Reshaping a minibinder against a zinc-finger protein

Our binder covers an arginine-rich surface made of a long loop, adjoining strands and part of a helix. It belongs to a transcription factor zinc-finger domain-containing protein from Chitinibacteraceae. Every structure and outcome here is computed, with no affinity measurements behind it.

The target: MYCLSCNTETRRESLEPGLMAEQCPTCQGTWLALEDYRRWLTQVPQQVAGDEAANTELVEETSPRALRCPDCEQLLRKYRVAGHLKFRLDQCGACRKVWLDGEEWPALRAQGLTHSLLHILSDRGQREVRETESRERLDATWRARLGDADYAEAQRVRAWLAGHPQRALLLAYLQATDSVLG

The 93-residue starting binder: SDFLSEELRYILKKMFNLIKDFLENGGLPDPKKNKEFYRQFADLMNAVEDYDPDLYDDIYYDIMDGFDLSDPKEFYRFLKFVYDKLKDYLFNQ

The two are predicted to dock like this:
Amino acid sequence: MYCLSCNTETRRESLEPGLMAEQCPTCQGTWLALEDYRRWLTQVPQQVAGDEAANTELVEETSPRALRCPDCEQLLRKYRVAGHLKFRLDQCGACRKVWLDGEEWPALRAQGLTHSLLHILSDRGQREVRETESRERLDATWRARLGDADYAEAQRVRAWLAGHPQRALLLAYLQATDSVLG
Amino acid sequence: SDFLSEELRYILKKMFNLIKDFLENGGLPDPKKNKEFYRQFADLMNAVEDYDPDLYDDIYYDIMDGFDLSDPKEFYRFLKFVYDKLKDYLFNQ
Repeated sequence: MYCLSCNTETRRESLEPGLMAEQCPTCQGTWLALEDYRRWLTQVPQQVAGDEAANTELVEETSPRALRCPDCEQLLRKYRVAGHLKFRLDQCGACRKVWLDGEEWPALRAQGLTHSLLHILSDRGQREVRETESRERLDATWRARLGDADYAEAQRVRAWLAGHPQRALLLAYLQATDSVLG
Repeated sequence: SDFLSEELRYILKKMFNLIKDFLENGGLPDPKKNKEFYRQFADLMNAVEDYDPDLYDDIYYDIMDGFDLSDPKEFYRFLKFVYDKLKDYLFNQ
């Protein structure tokens, strides 16, 4: 395989104990065969939800570019990873291989996501990412319109009303109060 | 109304015509025979990304997510969808 960033030949390297991949010696960009990944999953205990994952907030946008497989030259399909990881994985459907830029596998490991790759590459996983991003965009719009202090207060009120047995009545009272006092 | 830069409009017209020619001239369903098309499409998508990253994500992520590009029929449907979107974007007011 060839590195998509450096256009140099990759080398067979251990990505994890029991998981071999093709890695660029210069930039650490990685080709991972899904057959090898599936085999690795059967041999490794499910990853513990990571306390170490909570300590990594630095996420860089890596490669947004449209890429082609160096072997079959077909377009690679992009997959977004969960919300606060701002990078995308590339898959060659014909070769059944995933391209990861040099920082991406370590970022997945730091977030406890190395066992979630098949979910990330699924239609369900991508729908969940889009739903989360849409919600975050809407929240960001409200935060910008309300300002930080009022947004924080509104969030506290929303949490108080969540599941409240009188939610509808409370909302009606709050909406009516100023017109009664006016 | 939306205003396109002259550069972005030129790029989108080139992409529109590339897809149109592929679809009208019996673009082959076999991905292995379409290597030059893939190269040109990728280059034009990357030019779109340079000028309008939101439009790039709409095409190369949001629309593409609905199709299996390794299946020739799915690839044709993807290209038809992009073609119709570009037609509306370029010529709809």

The binder's second helix lies along target residues R65 to L75, while its third helix and the following loop reach target R77 to R80. Each trial makes substitutions in the best binder so far, which we call the reference.

1. We begin with N to F at position 46, Y to L at 56 and Y to E at 61. N46 and Y56 hydrogen-bond to the target loop's backbone, and Y61 rests on target K78 to R80. The variant shows greatly reduced predicted binding. No reliable pose emerges, so lost hydrogen bonds and packing are only a plausible explanation.

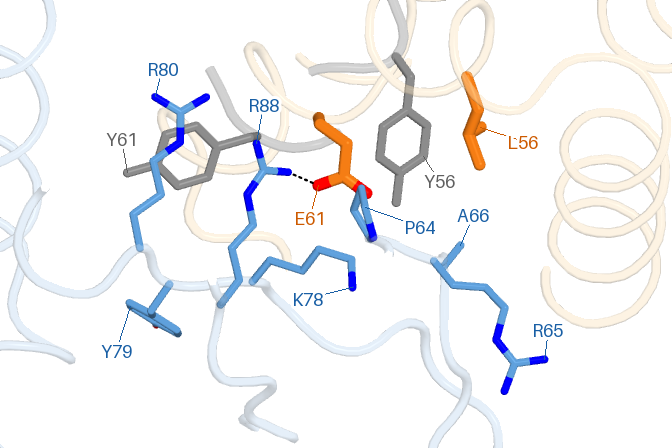
Y to E at 61 and Y to L at 56 near target P64 to A66 and K78 to R80, with old side chains gray, new ones orange and target residues blue. Dashes in these pictures mark polar contacts in a single prediction; the text goes by what most predictions agree on, which may be fewer bonds.

2. Next come N to Y at position 46 and F to L at 67. N46 bonds to the backbone of target A66, while F67 grazes target R77. From what the model says, the pair likely diminishes binding sharply. The binder cannot be placed confidently; perhaps a ring is too bulky to replace asparagine.

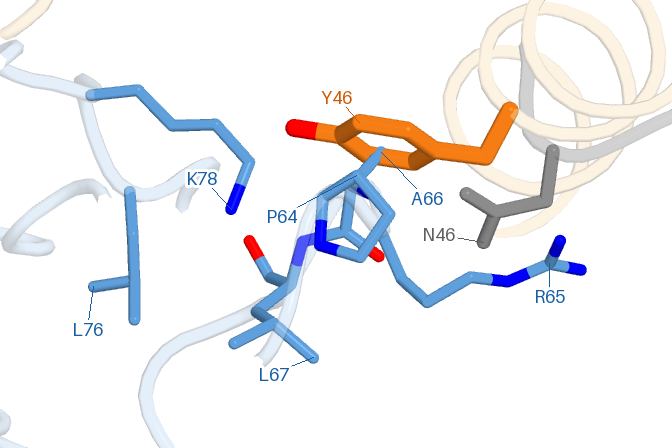
N to Y at 46, overlaid on the earlier pose, near target R65 and A66.

3. We try K to M at position 35, F to Y at 41 and D to L at 62. The originals meet target E73, L75 and R80, respectively. Here's what that does: it lowers predicted affinity steeply. There is no dependable pose, though leucine cannot keep aspartate's salt bridge, which may contribute.

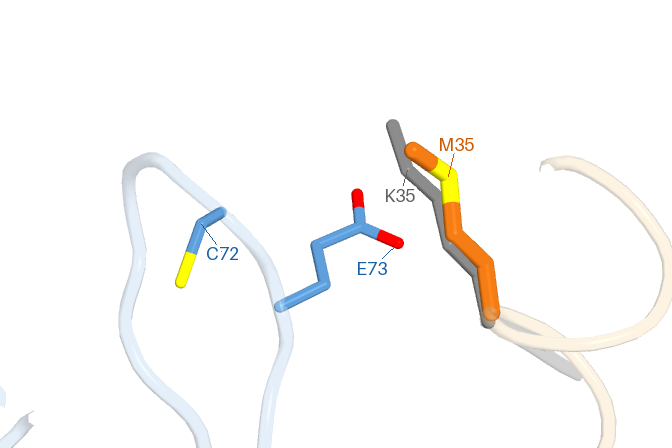
K to M at 35, beside target C72 and E73.

4. Now take D to Q at position 65 and F to K at 67. D65 forms salt bridges with target R77 and R130, and F67 brushes that same R77. Relative to the reference, this is a much poorer predicted binder. Neither new residue holds a steady contact. Removing an acid and adding a base probably suits these arginines badly.

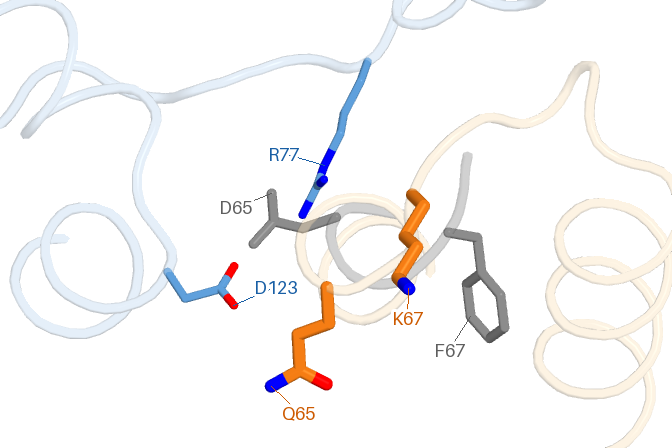
D to Q at 65 and F to K at 67 near target R77 and D123, with the old binder overlaid on the new pose.

5. This trial combines E to D at position 49 with Y to L at 56. E49 pairs with target R65, and Y56 bonds to the backbone of target P64 and A66. Per the model, binding moves far downward. D49 keeps the salt bridge and bonds to target S63, but L56 hardly reaches target P64, making the missing ring the likelier cause.

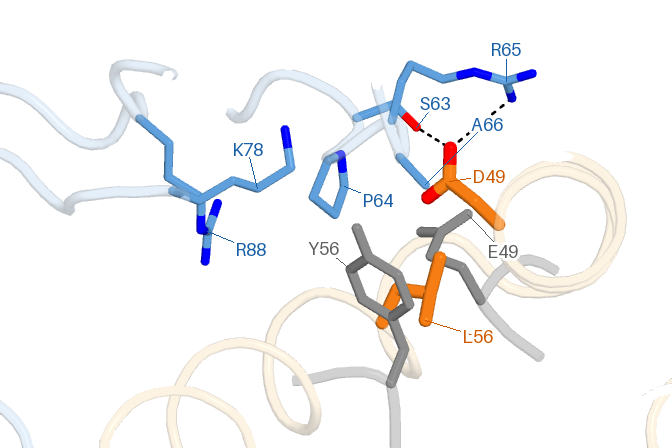
Y to L at 56 and E to D at 49, near target S63 to A66.

6. We change M to E at position 64, L to S at 69 and S to H at 70. M64 rests on target R77, L69 skims target Q74, and S70 meets target G93. The variant is expected to associate far less readily. Yet E64 touches target R130, S69 bonds to target Q74, and H70 covers target G93 and A94. These contacts don't readily explain the loss.

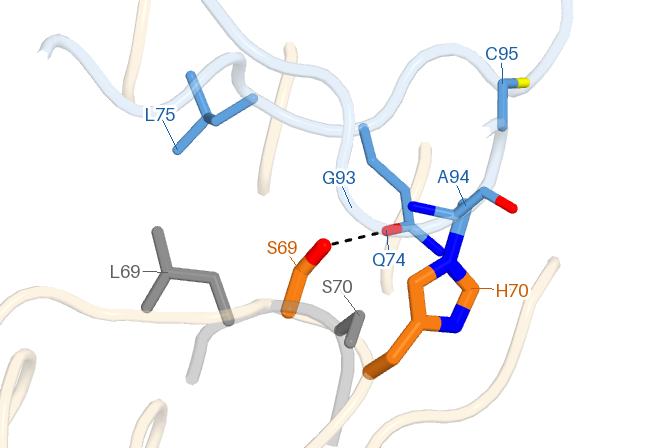
S to H at 70 and L to S at 69, near target Q74, G93 and A94.

7. Consider A to G at position 42 and E to Q at 49. A42 sits against target R68, and E49 pairs with target R65. The variant shows much weaker computed binding. With no trustworthy pose, we can only infer that glycine loosens the helix or that the charge is missed.

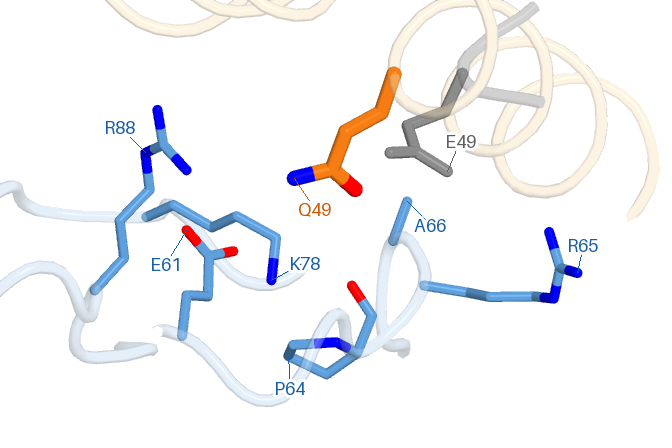
E to Q at 49, near target P64, R65 and A66.

8. Next are Y to R at position 38, F to Y at 41 and Y to M at 60. Y38 and F41 share target L75, while Y60 contacts target A66, L76 and K78. The model suggests these substitutions diminish binding severely. It finds no convincing pose, possibly because two rings disappear and a positive charge approaches a basic surface.

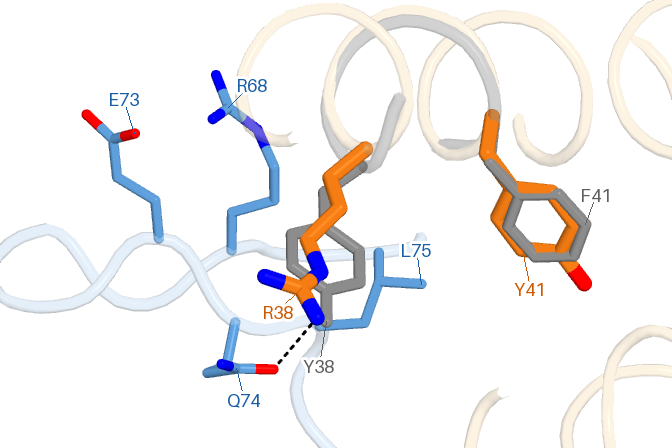
Y to R at 38 and F to Y at 41, near target R68, Q74 and L75.

9. We try Y to L at position 38, Y to I at 56 and F to H at 67. The tyrosines cover target Q74, L75 and P64, and F67 grazes target R77. The effect is a large drop in predicted affinity. The pose is uncertain; branched side chains may substitute poorly for flat rings.

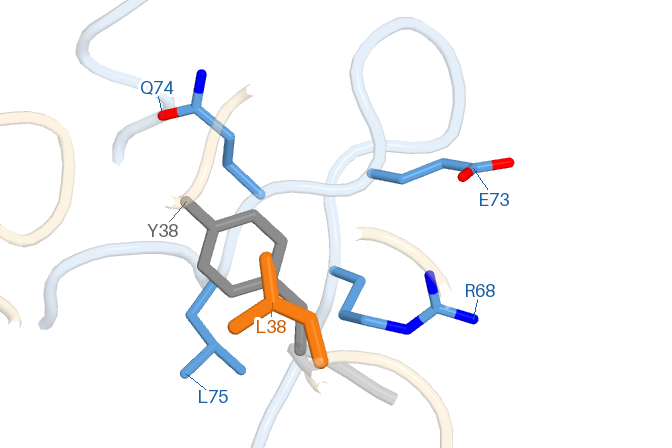
Y to L at 38, near target Q74 and L75.

10. Now come F to L at position 41, M to L at 45 and Y to F at 56. F41 rests on target L75, M45 scarcely reaches target A66, and Y56 bonds to the target backbone. The result is a better predicted binder, and all three carry forward into a new reference. L41 keeps its contact, L45 settles against target A66, and F56 lies on target R65 and A66. Closer nonpolar packing may outweigh the lost hydrogen bonds, though we cannot credit any one substitution.

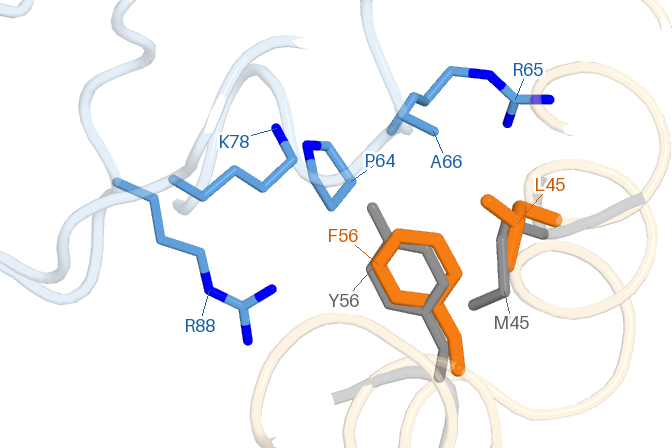
Y to F at 56 and M to L at 45, near target P64 to A66.

11. We make L to S at position 41, D to E at 62 and F to H at 75. L41 leans on target L75; binder D62 and F75 only brush target R80 and L75, respectively. Modelled binding moves sharply downward. E62 gains a salt bridge to target R80, but S41 and H75 offer target L75 almost nothing, suggesting that the lost hydrophobic packing matters more.

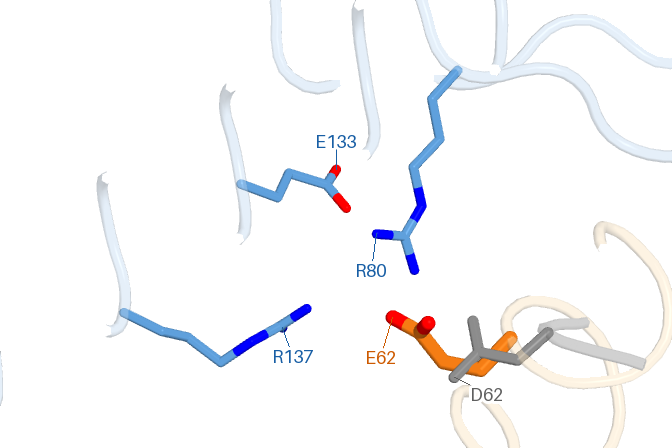
D to E at 62, near target R80, E133 and R137.

12. Take L to Y at position 41 and D to W at 65. L41 contacts target L75, and D65 pairs with target R77 and R130. The variant is predicted to associate less readily. Y41 retains its contact, and W65 spreads across target R77 to Y79, Q126 and R130. Broader packing may not repay the lost salt bridges.

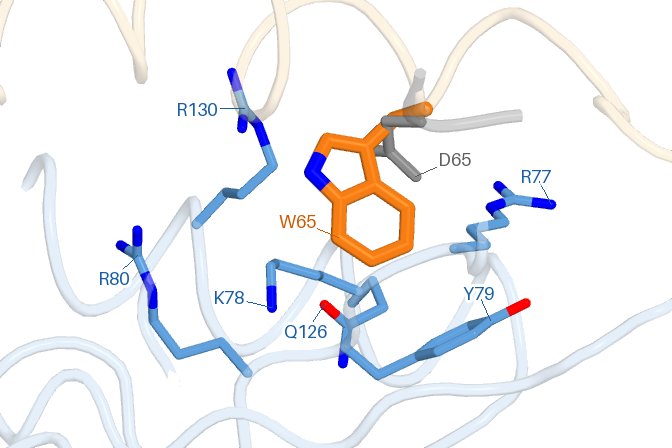
D to W at 65, near target R77, Y79, Q126 and R130.

13. Next we have F to M at position 56 and F to H at 75. F56 covers target R65 and A66, while binder F75 skims target L75. The variant shows greatly reduced modelled binding. M56 merely grazes target P64, and H75 target Q74. Again the ring at 56 seems missed, although a polar residue at 75 could also unsettle the fold.

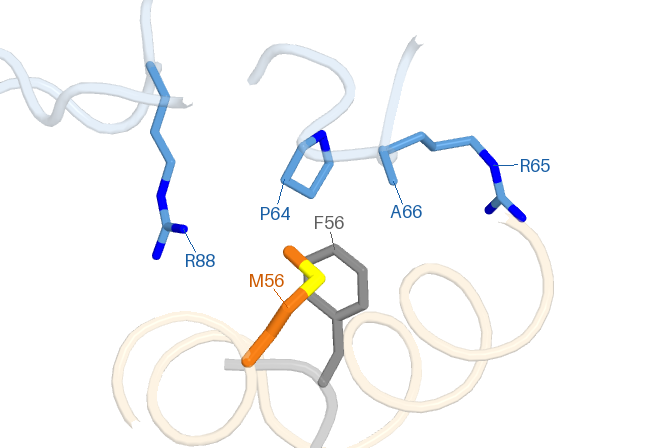
F to M at 56, near target P64 to A66.

14. We combine K to V at position 35, N to S at 46 and D to R at 65. K35 touches target E73, N46 holds target R65 and A66, and D65 bridges target R77 and R130. By the model's account, binding likely falls a long way. The binder shifts, V35 and R65 find no steady partners, and the salt bridges to the target's R65 disappear. Charge repulsion and the lost asparagine bond are both plausible causes.

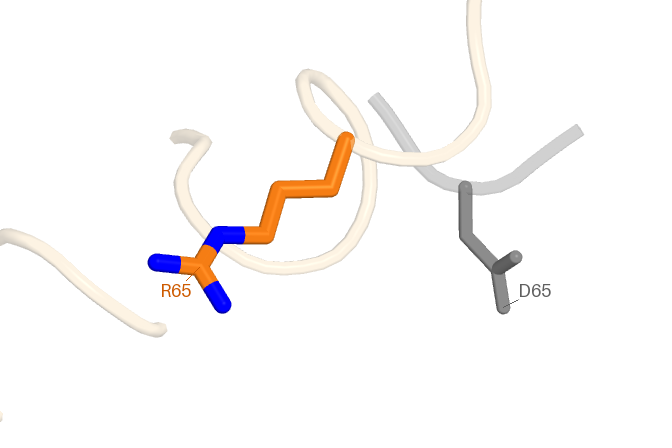
D to R at 65, with the old binder overlaid on the new pose and no target residue close enough to draw.

15. Consider F to W at position 56 and L to Y at 69. F56 lies on target R65 and A66, and L69 on target R77. Here's what the pair does: it lowers expected affinity. Y69 runs along target Q74 to R77, but W56 loses target A66, and binder L41 and M64 lose contacts too. The larger rings may displace their neighbours.

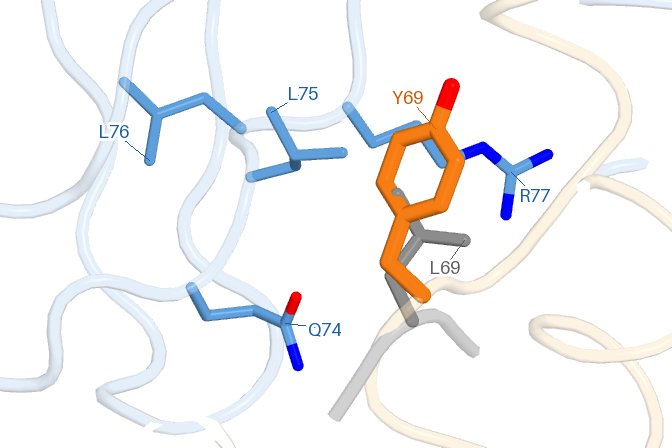
L to Y at 69, near target Q74 to R77.

16. We try Y to H at position 38 and P to E at 53. Y38 rests on target Q74, and P53 has no steady partner. Relative to the reference, this makes a better predicted binder, and both substitutions are kept. H38 retains that contact and bonds to the backbone of target L75, while E53 reaches target P64. Either addition could account for the gain.

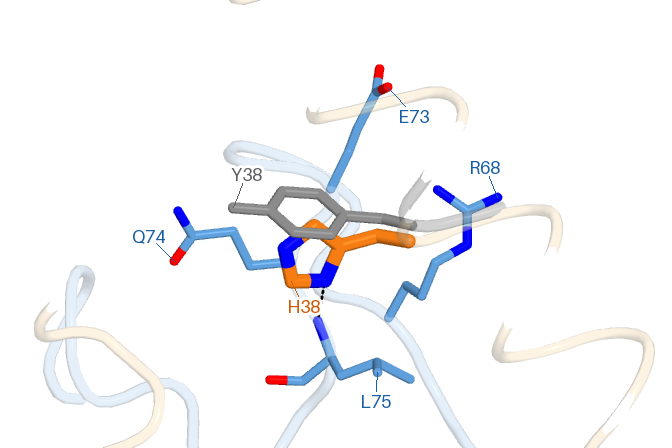
Y to H at 38, near target Q74 and L75.

The best design overall carries the substitutions of trials 10 and 16, giving H38, L41, L45, E53 and F56. It is predicted to bind far better than the start.

Its sequence: SDFLSEELRYILKKMFNLIKDFLENGGLPDPKKNKEFHRQLADLLNAVEDYDEDLFDDIYYDIMDGFDLSDPKEFYRFLKFVYDKLKDYLFNQ

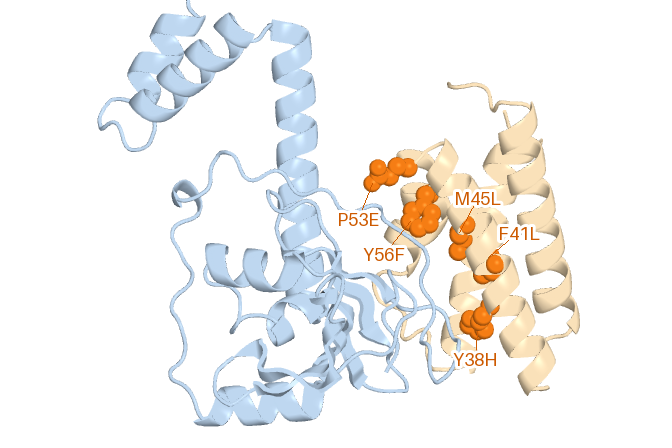
The final complex, with the target pale blue, the binder pale orange and side chains that differ from the start as orange spheres.

So what does this target want? Since substitutions always come in groups, each preference is an inference. The predictions favor binder acids at 49 and 50 for target R65, at 57 for target R88, and at 65 for target R77 and R130. Between them, they favor nonpolar packing from binder L41, A42, L45, F56, Y60, Y61 and M64. Binder H38 and N46 supply hydrogen bonds to the target backbone, and E53 sits against target P64.

The predictions argue against removing the acids at 49 and 65, replacing N46, putting an aliphatic residue or tryptophan at 56, and making 41 or 75 more polar. Extra contacts alone are not enough: on this surface, the model favors modest changes in fit that preserve the main charge pairs.